Engineer: The target is Immunity protein 22 from a Chitinophagaceae bacterium, with this sequence: MTQLSAFWLARFDNEQDLINYIEYHHDAAGNATCPFDAALGGHGYDADYLECVYTDPEDLVHETGDFSYAEHFGAALQEKVQAIGGEWNTLLMLTARKGAYNDFLFGAEPAESPAPHLRFVESFVYEVTEQEDGIN

The starting minibinder is: MSEDIEIIVRTNDGDERVFSTPEEVAEYLREYARGKVSIKIPGGPLFIVRFNGRELTEAEVERIRLALIRAIERLRRRQ

Computed backbone of the complex, before any changes:
């Protein structure tokens, strides 16, 4: 099964700003909206496949191995995060499965934004087995 | 290492628990985690992790347990 995990670095002033950025909110008309979804192109991403770490900038590089499926990308992610550098306190991962959830990520251009400071890191494409998926 | 660290776990249904060890968190996650879970160490990181419904694997639990051990170790070194 072909899977993709896309990663972004970000900076938020506090935890609540991160929560507000990644959660869907209903407007007066009842439409679900989300700032992170808008940054991704408004596809209606499935947040059940979003993972995040929010921590002090000096610690963030140590968290790259703690995401689901990190055996496929963790070392490469760590190297890229270190090379980018800067004062990032957040790492966001959105996972897609080919022909299934968040499939738009296989063709999407990277989202970046100066507000919040959102920097695209990399999309890692890898194969998963049924055992890795916990389906057995 | 200090045993006084607090680990705050909130599940998607709004249940919130406070634990003293990564092992306690792992045990709780096996039985009660559904969907997204936030795990916060005061003074330390916030993790937002997901589970594939009721298909939590031992590998996922172990990864979280080890992440918490490492985070606590880093916090203790700053003291």
């Amino acid at each position: 099964m072909t899977q993709l995990s896309a990663f972004w670095l970000a900076r938020f002033d506090n935890e609540q700003d991160l929560i507000n950025y990644i959660e869907y909110h209903h407007d007066a008309a009842g439409n679900a909206t989300c700032p992170f979804d808008a940054a991704l192109g408004g596809h209606g991403y499935d947040a059940d496949y979003l993972e995040c770490v929010y921590t002090d900038p000096e610690d963030l590089v140590h968290e790259t191995g703690d995401f689901s499926y990190a055996e496929h990308f963790g070392a490469a992610l760590q190297e890229k995060v270190q090379a980018i550098g800067g004062e990032w306190n957040t790492l966001l991962m959105l996972t897609a499965r080919k022909g299934a959830y968040n499939d738009f990520l296989f063709g999407a251009e990277p989202a970046e934004s100066p507000a919040p400071h959102l920097r695209f890191v990399e999309s890692f494409v890898y194969e998963v087995t049924e055992q890795e998926d916990g389906i057995n | 290492m200090s045993e006084d660290i607090e680990i705050i776990v909130r599940t998607n249904d709004g249940d919130e628990r406070v634990f003293s060890t990564p092992e306690e968190v792992a045990e709780y996650l096996r039985e009660y985690a559904r969907g997204k879970v936030s795990i916060k160490i005061p003074g330390g990181p916030l993790f937002i992790v997901r589970f594939n419904g009721r298909e939590l694997t031992e590998a996922e639990v172990e990864r979280i347990r080890l992440a918490l051990i490492r985070a606590i170790e880093r916090l203790r070194r700053r003291q």

Analyst: All structures and binding outcomes here are computed predictions, not measurements.

Engineer: The first trial gives the binder glutamine in place of Arg63 and serine in place of Arg78. On the target, Arg63 rests against Asp66, Phe67 and Ser68, while Arg78 forms salt bridges with Glu58 and Asp59. What happens?

Analyst: Predicted affinity falls. Gln63 hydrogen-bonds to the target's backbone from Gly65 to Phe67, but Ser78 makes no lasting contact. Removing positive charges from an acidic surface is the likely cost.

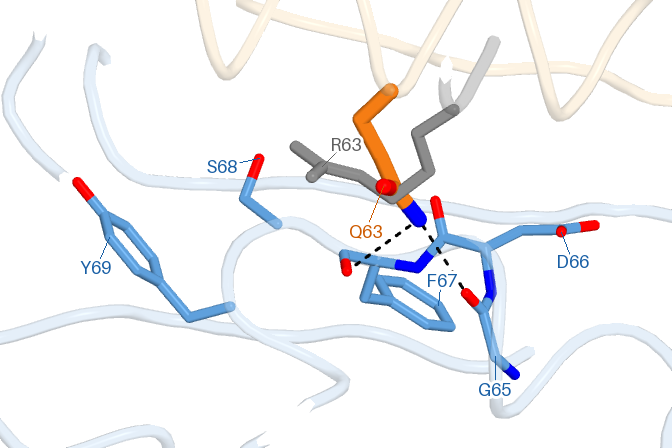
Glutamine in place of Arg63 near target residues Gly65 to Tyr69, with the old side chain gray, the new orange and the target's residues blue. Each close-up shows one of several predicted models, with close polar atoms joined by dashes; the text counts only contacts that most of the models share.

Engineer: Back on the starting baseline, what about aspartate in place of Pro45 and lysine in place of Ile48, both in the binder's fourth strand? Pro45 grazes the target's Tyr54 and Thr55; Ile48 contacts its Cys52 and shares a backbone hydrogen bond with it.

Analyst: Predicted affinity falls sharply. The binder shifts, losing its backbone bonds to the target's Cys52 and Tyr54, and Asp45 lands near the target's Asp56 and Asp59. Charge repulsion and disrupted strand pairing probably both contribute.

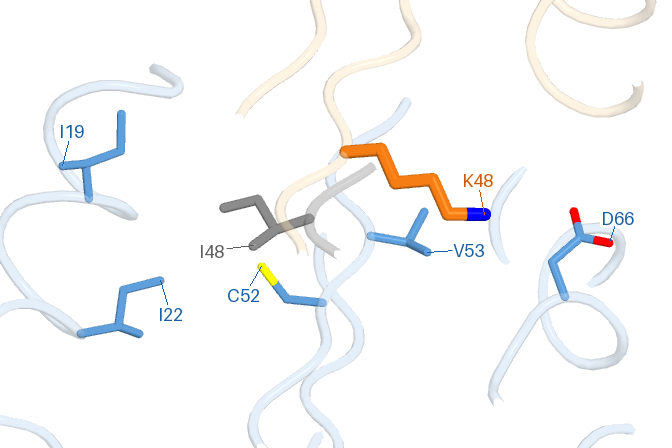
Lysine in place of Ile48, with the target's Ile19, Ile22, Cys52 and Val53.

Engineer: And methionine in place of Leu46, with glutamate in place of Arg74? Leu46 lies against the target's Glu15 and Tyr54. Arg74, on the binder's second helix, touches the target's His62 and pairs with its Glu63.

Analyst: There is a large fall in predicted affinity. Met46 keeps leucine's contacts and also reaches the target's Leu18 and Ile19. Suspicion therefore rests on Glu74, which gives up the salt bridge and sits near the target's negative Glu58 and Asp59.

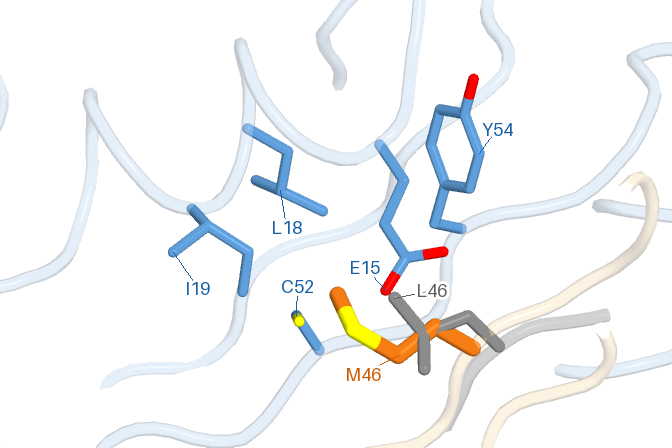
Methionine in place of Leu46, with the target's Glu15, Leu18, Ile19 and Tyr54.

Engineer: Next comes arginine in place of Pro45, which only skims the target, and valine in place of Phe47, whose ring lies against the target's Val53 and Glu63.

Analyst: Predicted affinity falls steeply. Arg45 gains a salt bridge to the target's Asp56, but the strand slips by a residue: the binder's Val47 and Val49 now make the backbone bonds to the target's Tyr54 and Cys52. The ring may help hold the strands in register.

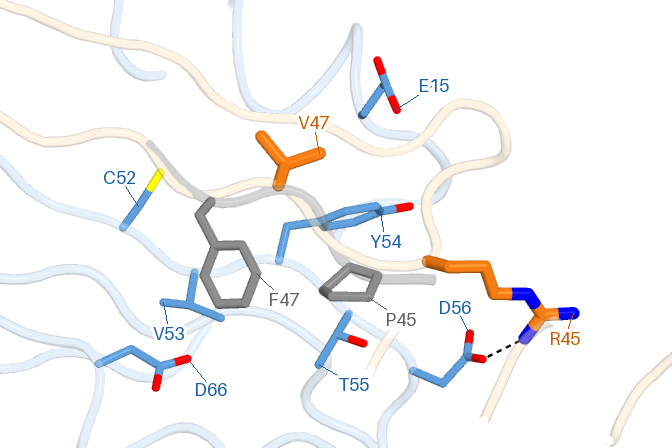
Valine in place of Phe47 and arginine in place of Pro45, with target residues Cys52 to Asp56.

Engineer: What if arginine in place of Pro45 comes with proline in place of Ile48, the backbone partner of the target's Cys52?

Analyst: Predicted affinity falls a long way, and no reliable pose emerges. Proline lacks the backbone NH used in strand pairing, a plausible cause, though its effect is not separated from the arginine's.

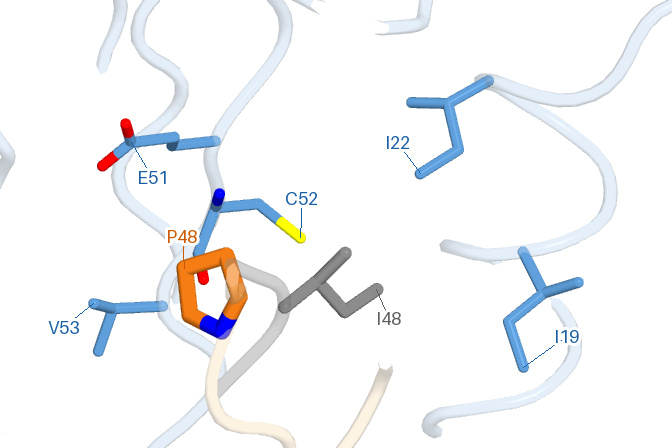
Proline in place of Ile48, with the target's Ile19, Ile22 and Glu51 to Val53.

Engineer: Take isoleucine in place of Lys36, with valine in place of Phe47. Lys36, in the binder's third strand, hydrogen-bonds to the backbone of the target's Ala47; Phe47 covers the target's Val53 and Glu63.

Analyst: The pair makes predicted affinity fall. Ile36 has no persistent contact, and Val47 only brushes the target's Cys52 and Val53. Isoleucine's side chain cannot hydrogen-bond, and valine seems too small to replace the ring.

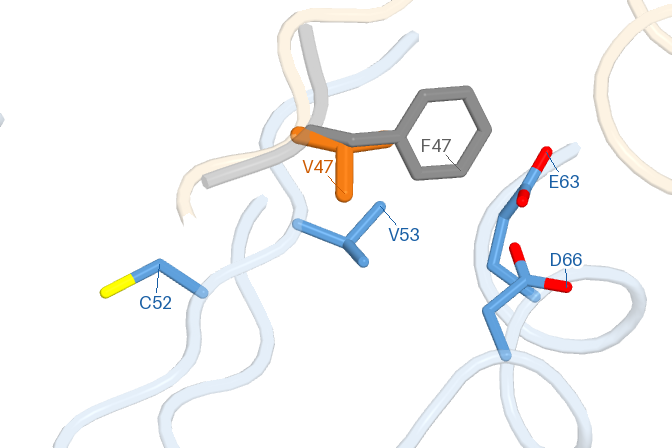
Valine in place of Phe47, with the target's Cys52, Val53, Glu63 and Asp66.

Engineer: How about arginine in place of Lys36 and lysine in place of Arg78? The old residues reach the target's Ala47 backbone and its Glu58 and Asp59, respectively.

Analyst: Predicted affinity rises, and this design becomes the baseline. Arg36 forms a salt bridge with the target's Glu23, while Lys78 keeps arginine's partners and adds the target's Asp56. Both substitutions appear to place their charge better, so neither earns the credit alone.

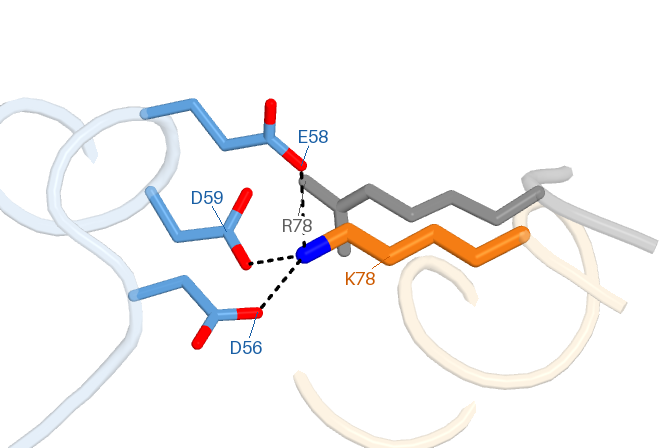
Lysine in place of Arg78, with the target's Asp56, Glu58 and Asp59.

Engineer: Now glutamine in place of Arg50 and tyrosine in place of Phe51. In this baseline, Arg50 lightly touches target residues Asp48 to Glu51, and Phe51, in a loop, grazes the target's Asp48.

Analyst: Predicted affinity is about the same, so the baseline stays. Gln50 settles against the target's Ala47, and Tyr51 remains marginal. Such light contacts probably leave little to lose.

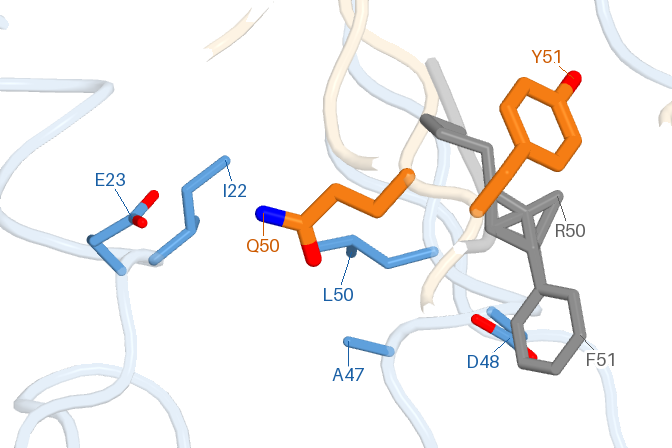
Glutamine in place of Arg50 and tyrosine in place of Phe51 near the target's Ala47 and Asp48, with the old binder overlaid on the new pose.

Engineer: What about proline in place of Leu46 and valine in place of Ile48? Those positions make the backbone bonds to the target's Tyr54 and Cys52.

Analyst: Predicted affinity falls heavily, with no dependable pose to inspect. Valine normally suits a strand, so the likelier cause is proline, which cannot donate a backbone hydrogen bond.

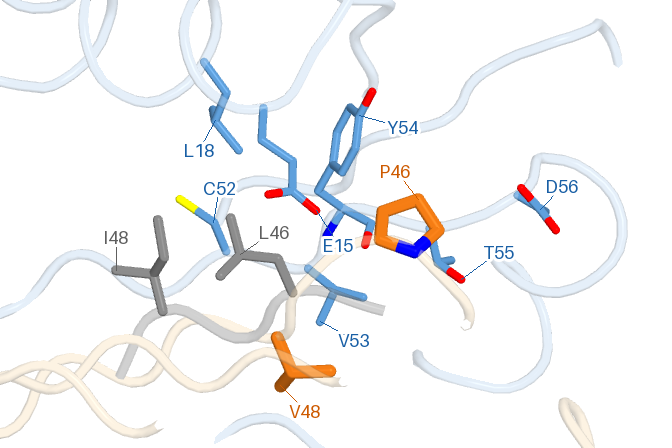
Proline in place of Leu46 and valine in place of Ile48 near the target's Cys52 and Tyr54, with the variant overlaid on the earlier design's pose.

Engineer: Consider valine in place of Pro42, a loop residue without steady target contact, and tyrosine in place of Phe47, which sits against the target's Val53 and Glu63.

Analyst: Here predicted affinity rises, and both substitutions enter the baseline. Tyr47 retains the ring's contacts and adds a hydrogen bond to the target's Glu63. That is the visible explanation, although Val42, still making no steady contact, could act indirectly.

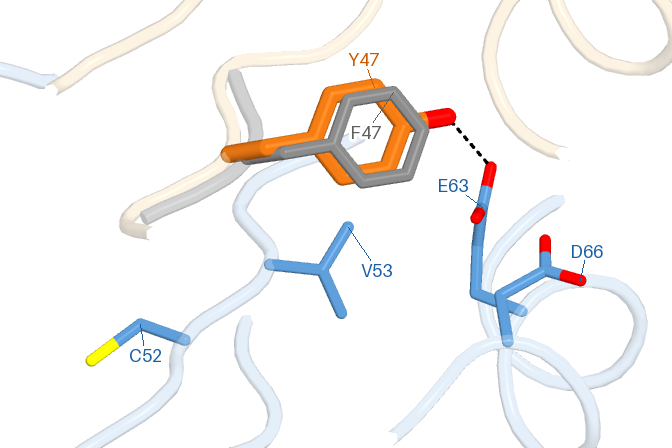
Tyrosine in place of Phe47, with the target's Cys52, Val53, Glu63 and Asp66.

Engineer: Then glutamate in place of Tyr47, that partner of the target's Glu63, and valine in place of Ile48, which now touches the target's Ile22 as well as Cys52?

Analyst: The fall in predicted affinity is large. Val48 preserves isoleucine's contacts, whereas Glu47 puts a negative charge beside the target's Glu63. Trading a hydrogen-bonding ring for repulsion is the probable reason.

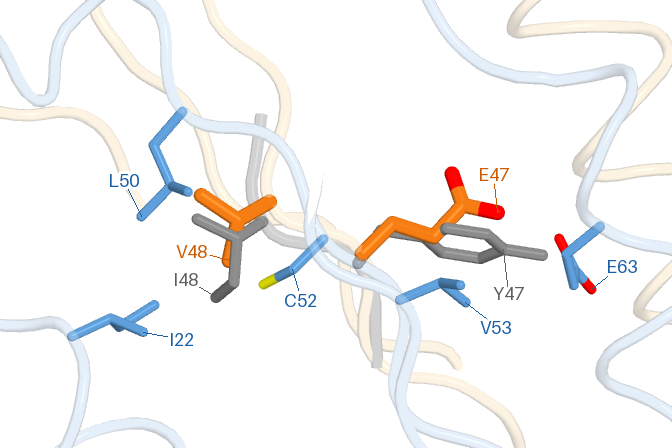
Valine in place of Ile48 and glutamate in place of Tyr47, with the target's Ile22, Cys52, Val53 and Glu63.

Engineer: What of glycine in place of Asn52 and lysine in place of Ala59? Asn52, in a binder loop, leans on the target's Tyr49; Ala59, on the second helix, has no regular partner.

Analyst: Predicted affinity hardly moves, and the baseline stands. Gly52 only skims the target's Asp48 and Tyr49, while Lys59 forms a salt bridge with its Glu71. The changes may offset each other, or both may matter little.

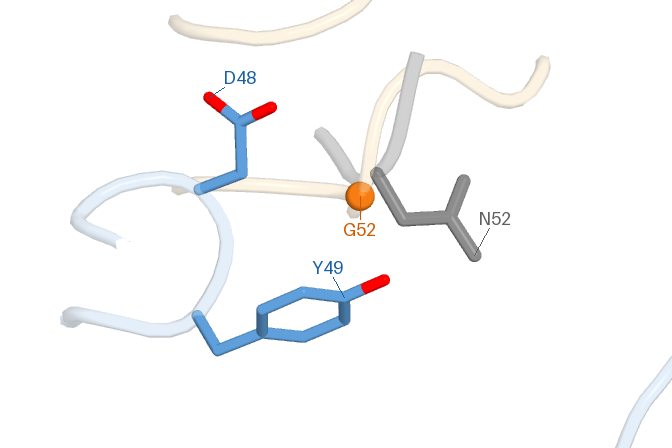
Glycine in place of Asn52, with the target's Asp48 and Tyr49.

Engineer: And lysine in place of Arg50, with valine in place of Asn52? Arg50 now lies along target residues Asp48 to Leu50, hydrogen-bonding to the Asp48 backbone, and Asn52 meets the target's Tyr49.

Analyst: Predicted affinity holds roughly level, so neither is kept. Lys50 forms a salt bridge with the target's Asp48, and Val52 still touches its Tyr49. This end of the interface looks tolerant.

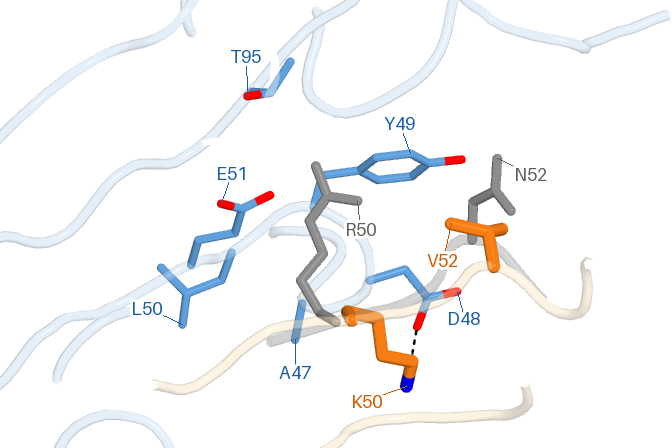
Lysine in place of Arg50 and valine in place of Asn52, with target residues Ala47 to Glu51.

Engineer: Suppose we have lysine in place of Arg36 and glutamate in place of Tyr47. Arg36 contacts the target's Ile22 and Glu23; Tyr47 contacts its Val53 and Glu63.

Analyst: Predicted affinity falls markedly. The pose shifts, Lys36 merely grazes the target's Ala47, and Glu47 ends up beside another target acid, Glu15. Glutamate again seems poorly suited here, and the lost salt bridge may add to the cost.

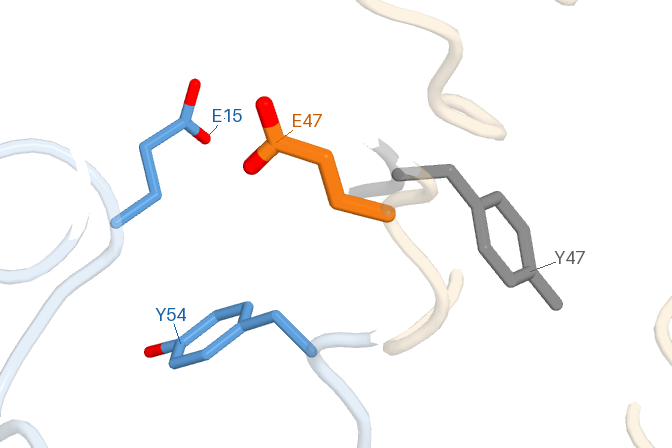
Glutamate in place of Tyr47 near the target's Glu15 and Tyr54, with the old binder overlaid on the new pose.

Engineer: What about uncharged replacements, asparagine in place of Tyr47 and leucine in place of Arg63? Tyr47 hydrogen-bonds to the target's Glu63, while Arg63 now touches the target's Asp66 and Ser68 and pairs with its Glu71.

Analyst: Again predicted affinity falls sharply. The binder moves, Asn47 pairs with the backbone of the target's Tyr54, and Leu63 scarcely reaches its Ser68. The slip fits a role for the ring in holding the register, though a salt bridge disappears too.

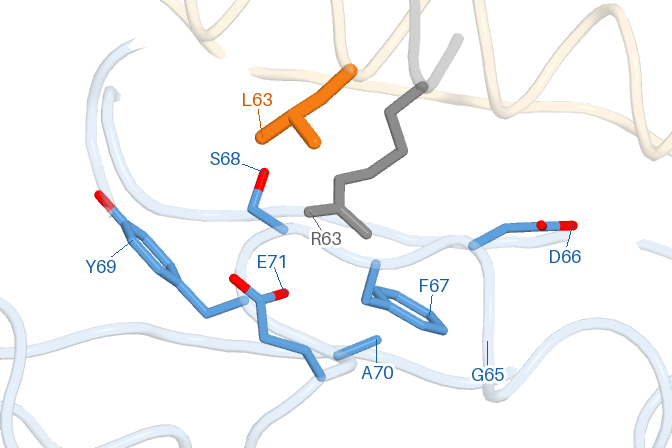
Leucine in place of Arg63, with target residues Gly65 to Glu71.

Engineer: And aspartate in place of Pro45, with arginine in place of Lys78? Pro45 lightly touches the target around Thr55; Lys78 pairs with its Asp56, Glu58 and Asp59.

Analyst: Predicted affinity falls substantially. Asp45 hydrogen-bonds to the target's Thr55 but sits near its Asp56, which Arg78 only grazes. The binder's Arg36 salt bridge and Tyr47 hydrogen bond also vanish. Since the starting design accommodates Arg78, repulsion from Asp45 seems the larger factor.

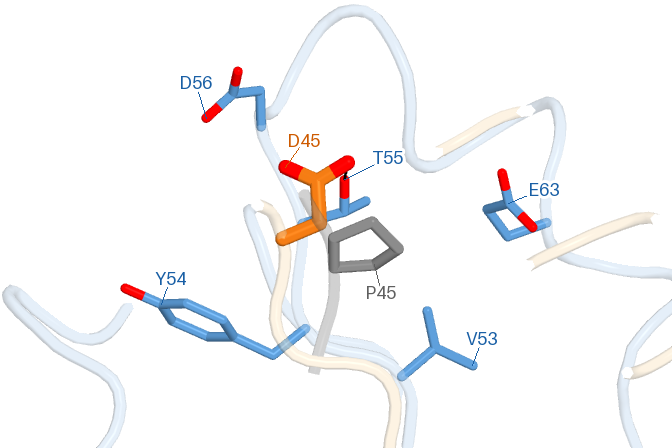
Aspartate in place of Pro45, with target residues Val53 to Asp56 and Glu63.

Engineer: Which design is best overall?

Analyst: The baseline carrying Arg36, Val42, Tyr47 and Lys78, which has higher predicted affinity than the start and a confidently modelled interface: MSEDIEIIVRTNDGDERVFSTPEEVAEYLREYARGRVSIKIVGGPLYIVRFNGRELTEAEVERIRLALIRAIERLRRKQ

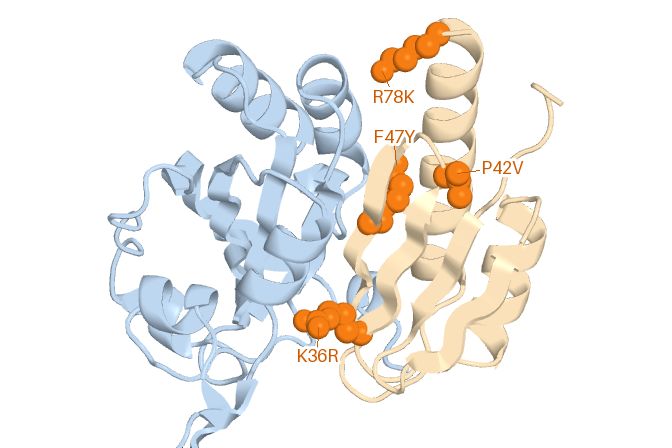
The final complex, with the target pale blue, the binder pale orange and side chains that differ from the start as orange spheres.

Engineer: So what does this target want from a binder?

Analyst: The predictions favor strand pairing surrounded by positive charge. The binder's hydrophobic Leu46 and Ile48 make backbone bonds to the target's Tyr54 and Cys52. Between them, position 47 suits an aromatic ring, preferably tyrosine reaching the target's Glu63.

Around that core, the binder's Arg36, Lys40, Arg63, Arg70, Arg74 and Lys78 pair with the target's Glu23, Glu15, Glu71, Asp66, Glu63 and its Asp56, Glu58 and Asp59 cluster, respectively. Lys40 and Arg70 are never varied, and binder positions 50 to 52 appear flexible in what they accept.

Because substitutions come in pairs, individual effects remain inferences. Still, the predictions favor keeping those positive charges and Pro45, and avoiding proline at binder positions 46 and 48, small side chains at 47, and acidic ones at 45, 47 and 74.